The target is an SbtR-like transcriptional regulator C-terminal domain-containing protein from the Terrabacteria group, and the sequence here may cover just one domain. The site, a patch of helices and a connecting loop, is approached by a nanobody (VHH).

Target sequence: MLIASEGLPHAALARWVDFFVDFLVTKHGLAEVSPSNDPAFKSLHSYFLDRLVPICAQLLEAAASAGEILPDTDPTELLRGIGNLCIGAENNPRYNARRMVRLLIAGLSRQ

Starting nanobody: DVQLQASGGGSVQAGGSLRLSCVASQNVSSFLSIGWYRQVPGSQRERVALIYKDKIRYAGSVEGRFTISRDNAKNSIYLQMNNLKPEDSAVYYCRALDSHIYWGQGTQVTVSS

In silico complex, binder last:
Amino acid sequence: MLIASEGLPHAALARWVDFFVDFLVTKHGLAEVSPSNDPAFKSLHSYFLDRLVPICAQLLEAAASAGEILPDTDPTELLRGIGNLCIGAENNPRYNARRMVRLLIAGLSRQ
Amino acid sequence: DVQLQASGGGSVQAGGSLRLSCVASQNVSSFLSIGWYRQVPGSQRERVALIYKDKIRYAGSVEGRFTISRDNAKNSIYLQMNNLKPEDSAVYYCRALDSHIYWGQGTQVTVSS
């Protein structure tokens, strides 16, 4: 589905991030409805993020290598920032987290 | 926290050679990518040579003149720079990427005509 596409690496990153936002909104909403300190929930969340960081790193490196973004974007900090931008989006119709994330990703482009 | 220490810069006449070294605080094969960037004042950092998933890539301007190599036993990478030109003058930085980006301190390379 992803991302090993030969197209523009920055666009591939943006498409992947849209998928990540979809996951965050769904998963975040489930956590709010059924809050739990259940270790299984923590393990699943950590497992999913651990799988995402390497993919994000590869997409970032591809875009930087193509000269589309600066080589200064930390993969873990980017995913954390996207997650923070998604907080509260489900319960606030005036807040468009996806638009904010798309602005963040567009802002990575080289000057 | 990963630390990278770059060294080996200096001044050389055009046509000369230098060898840069970068020592990491951990195994250099553990990174998704590791390599060399350079920066001229007022410009952005540009890629010089990169080891990414064990494949080597060079900027077109240095291909055939520069060689990147790795010594896992010493946690080090090297950049052998031959046939140096004045336009190669810059601060050279070692950079590594895994789940985070790490930059070394720069080492100045100056090539005079």
């Amino acid at each position: 589905m992803l991302i090993a596409s030969e197209g523009l690496p920055h666009a591939a990153l943006a498409r992947w991030v849209d998928f990540f936002v979809d996951f965050l909104v769904t998963k975040h909403g489930l956590a709010e409805v059924s809050p739990s300190n259940d270790p299984a929930f923590k393990s699943l969340h950590s497992y999913f993020l651990d799988r995402l960081v390497p993919i994000c790193a590869q997409l970032l490196e591809a875009a930087a290598s193509a000269g589309e973004i600066l080589p200064d974007t930390d993969p873990t900090e980017l995913l954390r920032g996207i997650g923070n931008l998604c907080i509260g989006a489900e319960n606030n119709p005036r807040y468009n987290a996806r638009r904010m994330v798309r602005l963040l990703i567009a802002g990575l482009s080289r000057q | 926290d990963v630390q990278l220490q770059a060294s080996g810069g200096g001044s050389v006449q055009a046509g000369g050679s230098l060898r840069l070294s970068c020592v990491a605080s951990q195994n250099v094969s553990s990174f998704l990518s590791i390599g060399w960037y350079r920066q001229v004042p007022g410009s952005q950092r540009e890629r010089v040579a990169l080891i990414y998933k064990d494949k080597i890539r060079y900027a077109g301007s240095v291909e055939g003149r520069f060689t990147i190599s790795r010594d896992n036993a010493k946690n080090s990478i090297y950049l052998q720079m031959n046939n140096l030109k004045p336009e190669d003058s810059a601060v050279y930085y070692c950079r590594a990427l895994d789940s985070h980006i790490y930059w070394g301190q720069g080492t100045q390379v100056t090539v005079s005509s």

Numbering runs sequentially along each chain, not by an antibody scheme. The site includes target V53, A57, Q58, E61 and S65 on a helix, the loop from L70 to D74, and the helical P75 and T76. All structures and binding changes here are computed, not measured. Each trial makes a mutation in the best nanobody so far, called the reference.

Trial 1. Does L32D, in CDR1, make the nanobody stick better to the target?

Result: No, predicted binding is far worse. Binder L32 rests against target A57 and Q58, and with aspartate no reliable binding pose emerges. A short, charged side chain is probably a poor cover for the alanine methyl group and the glutamine's carbon stem.

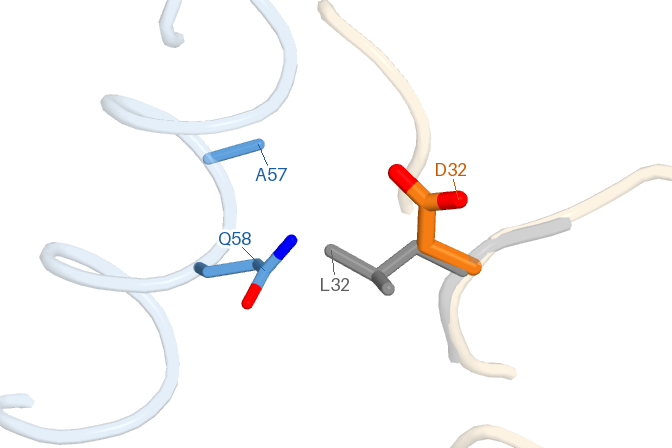
L32D laid onto the reference pose, with the old side chain gray, the new one orange, and target A57 and Q58 blue. These views use one predicted model apiece and draw its polar contacts as dashes; the text follows the consensus of the predictions, so the two can differ.

Trial 2. Can the L32N variant out-bind the reference?

Result: No, it is predicted to fall far short. Asparagine is neutral and near leucine in size, yet the nanobody's placement is again uncertain. This suggests that losing the nonpolar surface against target A57 and Q58 is costly even without a charge.

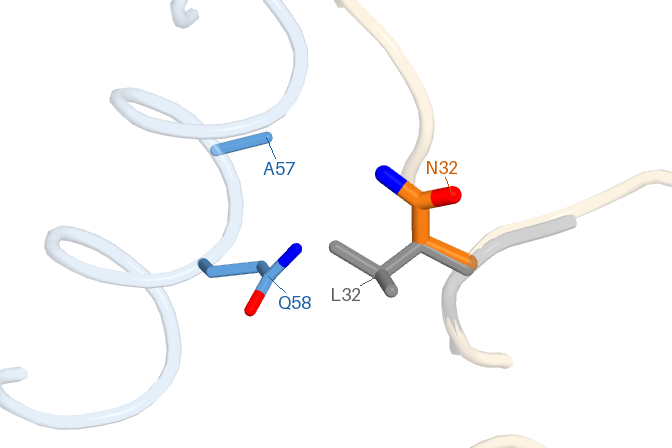
L32N laid onto the reference pose, beside target A57 and Q58.

Trial 3. The R95P variant, altered in CDR3, and the reference bind about equally: true or false?

Result: False; predicted binding is far worse. Binder R95 forms a salt bridge with target E61, lies against target P71 and hydrogen-bonds to its backbone. Proline can supply neither polar interaction and may also distort the nanobody's backbone. The variant has no dependable pose.

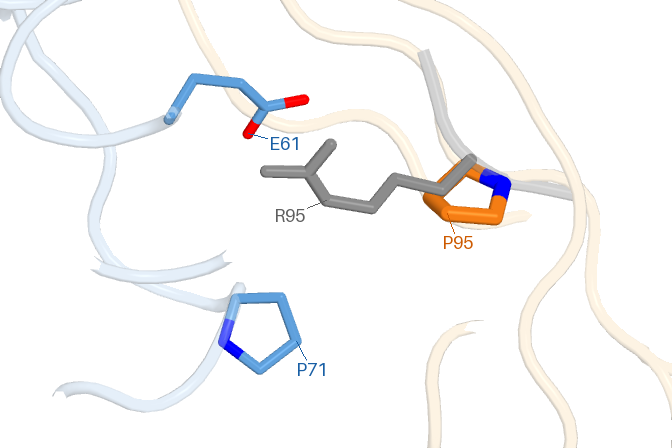
R95P laid onto the reference pose, beside target E61 and P71.

Trial 4. Does Y52S, in CDR2, improve binding?

Result: No, it weakens predicted binding. Binder Y52 leans on target E61, whereas serine makes no lasting contact. Neighbouring binder K53 also loses its hydrogen bond and packing with target Q58, so bulk at position 52 may help seat this loop.

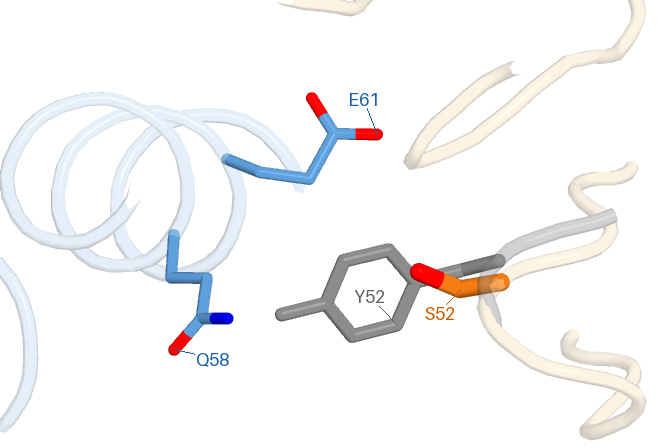
Y52S with target Q58 and E61.

Trial 5. Can the L32W variant bind more tightly than the reference?

Result: No, it falls far short in the prediction. Leucine's fit against target A57 and Q58 gives way to an uncertain pose. Tryptophan is hydrophobic but much larger, so size probably matters here as well as polarity.

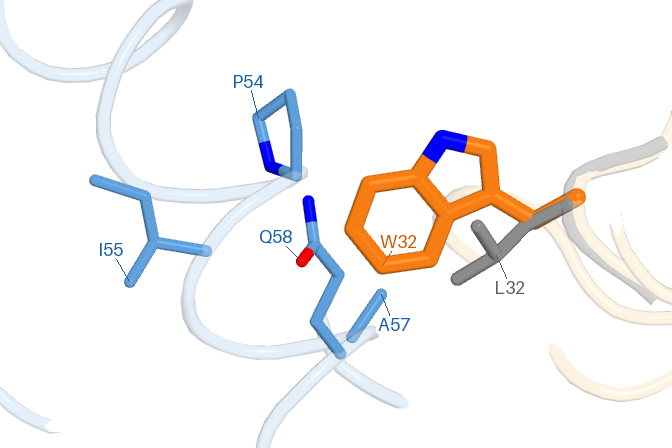
L32W laid onto the reference pose, beside target P54, I55, A57 and Q58.

Trial 6. S99T, in CDR3, leaves binding about where it is: true or false?

Result: True, as modelled, and the reference keeps serine. Both residues hydrogen-bond to target T76 through their own backbone, which probably explains the tolerance. Threonine also touches target V53, with no clear benefit.

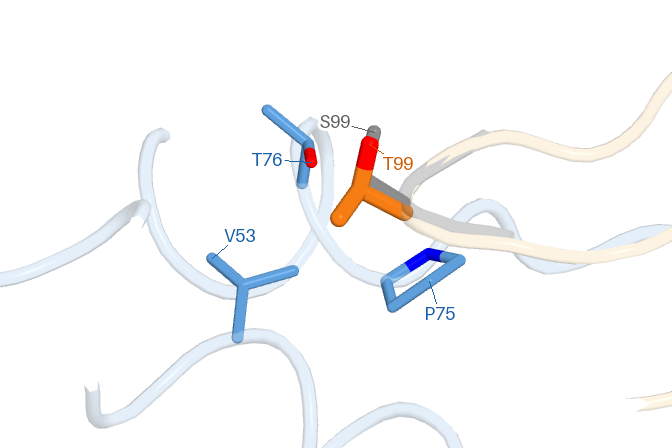
S99T with target V53, P75 and T76.

Trial 7. Does S99Y help the nanobody hold the target?

Result: No, predicted binding is worse. Tyrosine reaches target V53, but the backbone-to-backbone hydrogen bond with target T76 is lost. Binder R95 also stops packing against target P71, while binder R47 gains contact with target S65. The bulky ring may shift how the nanobody sits.

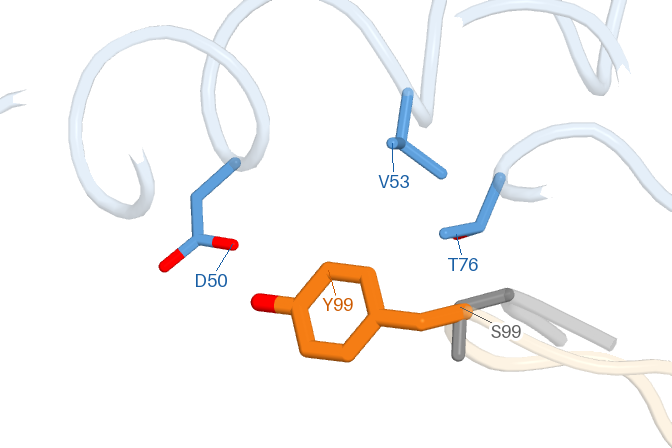
S99Y with target D50, V53 and T76.

Trial 8. Can L97K, in CDR3, out-bind the reference?

Result: No, it is predicted to fall far short. Binder L97 nestles against target E61 and P75, and the lysine variant finds no settled pose. A positive charge near glutamate looks attractive, but binder R95 already pairs with target E61, and this spot seems to need nonpolar packing.

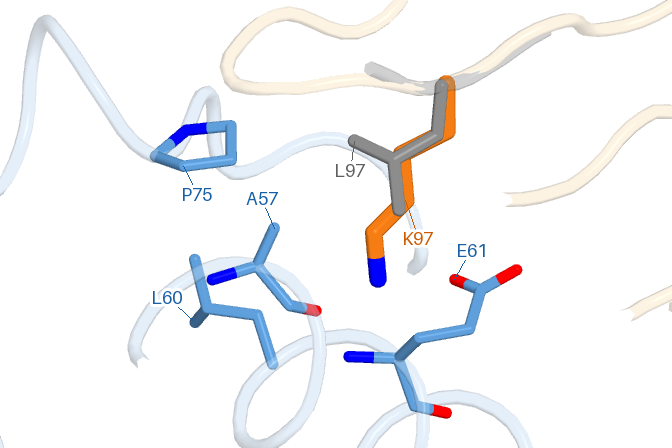
L97K laid onto the reference pose, beside target A57, L60, E61 and P75.

Trial 9. The L97R variant and the reference bind about equally: true or false?

Result: False; the variant is expected to bind worse. The drop is smaller than with lysine, but the pose is too uncertain to say why. Both results suggest that a long, charged side chain cannot replace leucine against target E61 and P75.

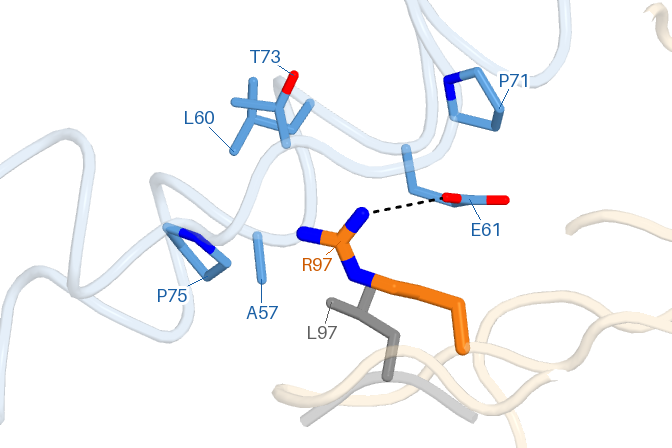
L97R with target A57, L60, E61, P71, T73 and P75.

Trial 10. Does I101A, in CDR3, strengthen binding?

Result: No, computed binding is far worse. Binder I101 lies along target D72, T73 and D74, and its backbone hydrogen-bonds to that D74. Alanine could in principle keep the bond, yet the variant has no reliable placement, suggesting that the side chain's packing is needed too.

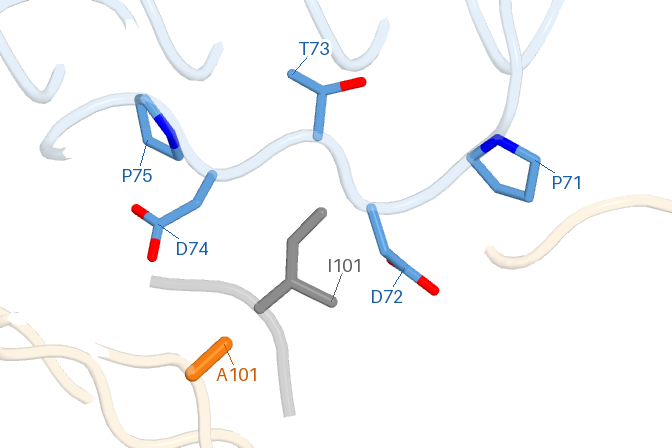
I101A with target P71 through P75.

Trial 11. Can H100G, in CDR3, beat the reference?

Result: No, its predicted binding falls far short. Binder H100 hydrogen-bonds to target D74 and presses against target D74 and T76. Glycine removes the side chain and adds flexibility, and either could explain the poorly defined pose.

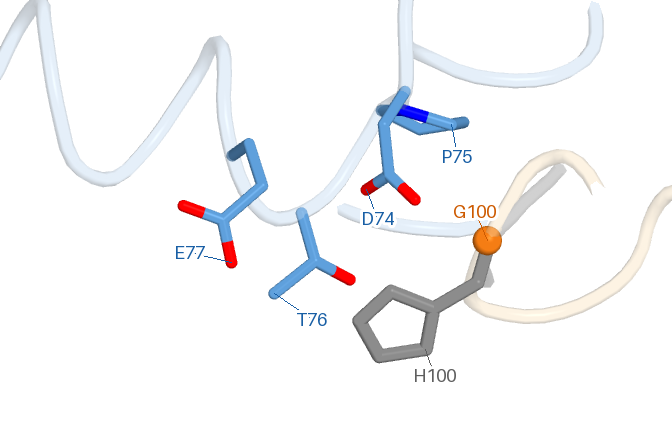
H100G laid onto the reference pose, beside target D74, P75, T76 and E77.

Trial 12. K53Y, in CDR2, makes little difference to binding: true or false?

Result: False; predicted binding is far worse. Binder K53 touches and hydrogen-bonds to target Q58, and with tyrosine no convincing pose appears. A rigid ring may not fit where the flexible lysine does.

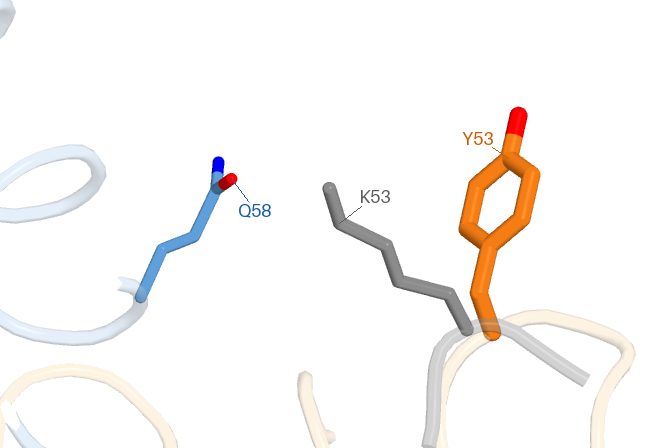
K53Y laid onto the reference pose, beside target Q58.

Trial 13. Does S99K make the nanobody stick better?

Result: Yes, it improves predicted binding, and S99K joins the reference. Lysine keeps the backbone hydrogen bonds to target T76, lies against target V53 and forms a salt bridge with target D50. Its flexible chain plausibly gains this reach without the backbone disturbance seen with tyrosine.

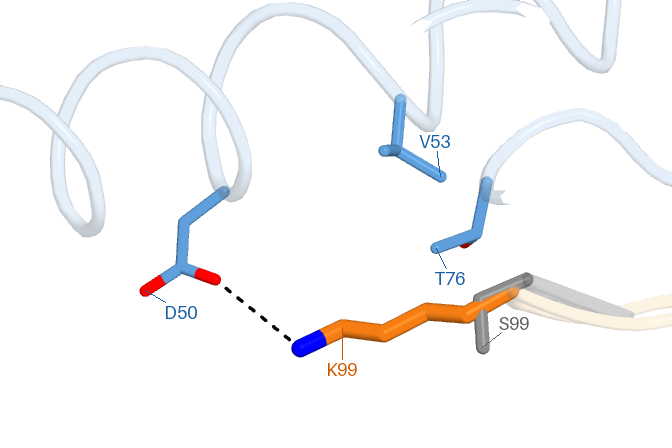
S99K with target D50, V53 and T76.

Trial 14. Can Y52I out-bind the reference, which now carries S99K?

Result: Yes, it is predicted to, and the mutation is carried forward. Isoleucine rests on target E61 as tyrosine does, a contact serine fails to hold. The salt bridge between binder K99 and target D50 disappears, so the contacts do not explain the gain. A compact, branched side chain may simply fit better.

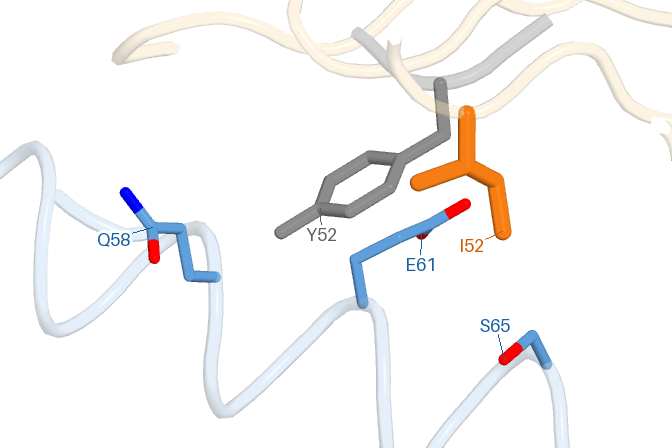
Y52I with target Q58, E61 and S65.

Trial 15. The I101L variant and the reference bind about equally: true or false?

Result: False; the variant is predicted to bind better and becomes the reference. Leucine touches the same target residues, D72, T73 and D74, and keeps the backbone hydrogen bond. The unchanged contacts leave the gain unexplained, though leucine's branching may suit the loop better.

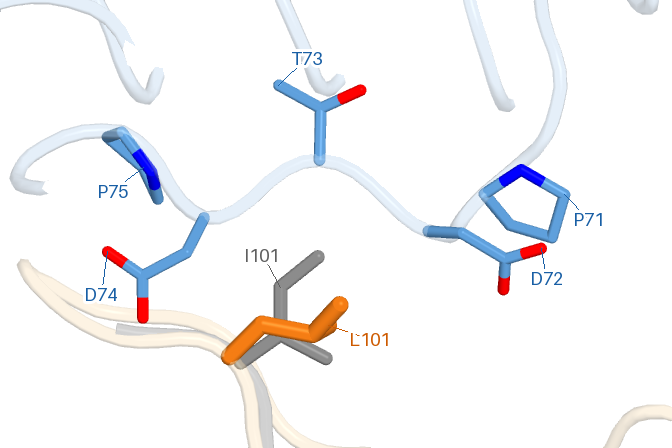
I101L with target P71 through P75.

Trial 16. Does R95V improve the nanobody's hold?

Result: No, predicted binding is far worse, with no well-defined pose. Valine cannot reproduce arginine's salt bridge to target E61 or its hydrogen bond to target P71. Since valine fails without proline's backbone constraint, the loss of arginine's interactions is the likelier common cause.

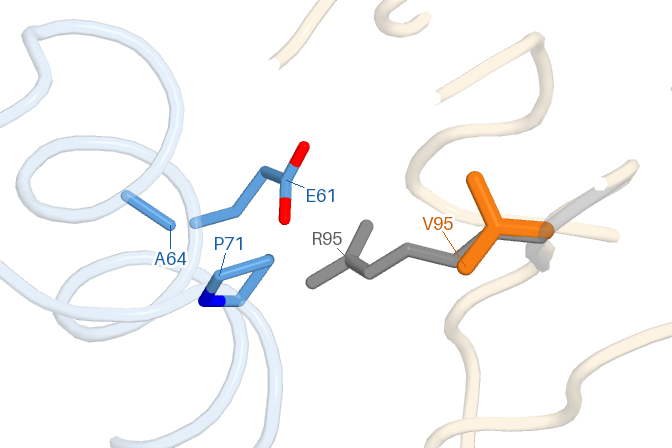
R95V laid onto the reference pose, beside target E61, A64 and P71.

Trial 17. Can D98N, in CDR3, out-bind the reference?

Result: No, it ties in the prediction, and aspartate stays. Either residue only grazes target A57 and P75, which probably explains why removing the charge matters little.

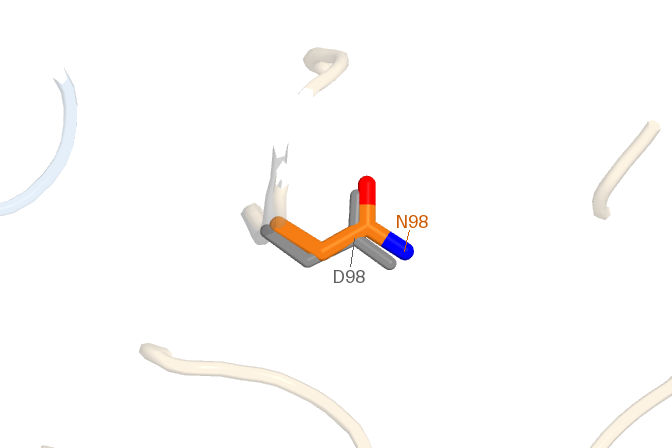
D98N, with no target residue close enough to be drawn.

The best design overall carries Y52I, S99K and I101L. It is predicted to bind far better than the starting nanobody, with a confidently modelled interface.

Final nanobody: DVQLQASGGGSVQAGGSLRLSCVASQNVSSFLSIGWYRQVPGSQRERVALIIKDKIRYAGSVEGRFTISRDNAKNSIYLQMNNLKPEDSAVYYCRALDKHLYWGQGTQVTVSS

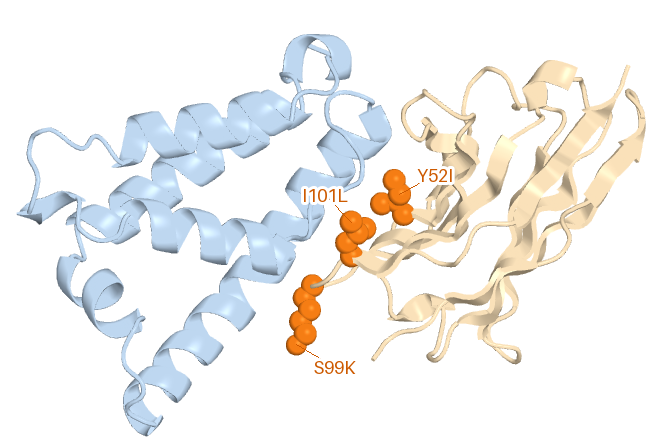
The final complex, with the target pale blue, the binder pale orange and the side chains that differ from the start as orange spheres.

What does this target want from a binder? The predictions favor a CDR3 that spans helix and loop: arginine at binder position 95 to link target E61 and P71, leucine at 97 against target E61 and P75, histidine at 100 for target D74, and leucine at 101 along target D72 to D74. At binder position 99 they favor lysine, with its backbone bonded to target T76, although its salt bridge does not persist.

Along the helix, they favor medium-sized hydrophobic side chains: leucine at binder position 32 and isoleucine at 52. Lysine is preferred to tyrosine at 53, though its contact with target Q58 is absent from the final model. Untested binder residues complete that interface: S33 meets target E61, Y37 and W103 meet target P71, Q44 meets target L70, and R47 and R57 meet target S65.

The predictions argue against polar or oversized residues at binder position 32, positive charge at 97, a bulky ring at 99, and cutting back to small side chains at 52, 95, 100 or 101.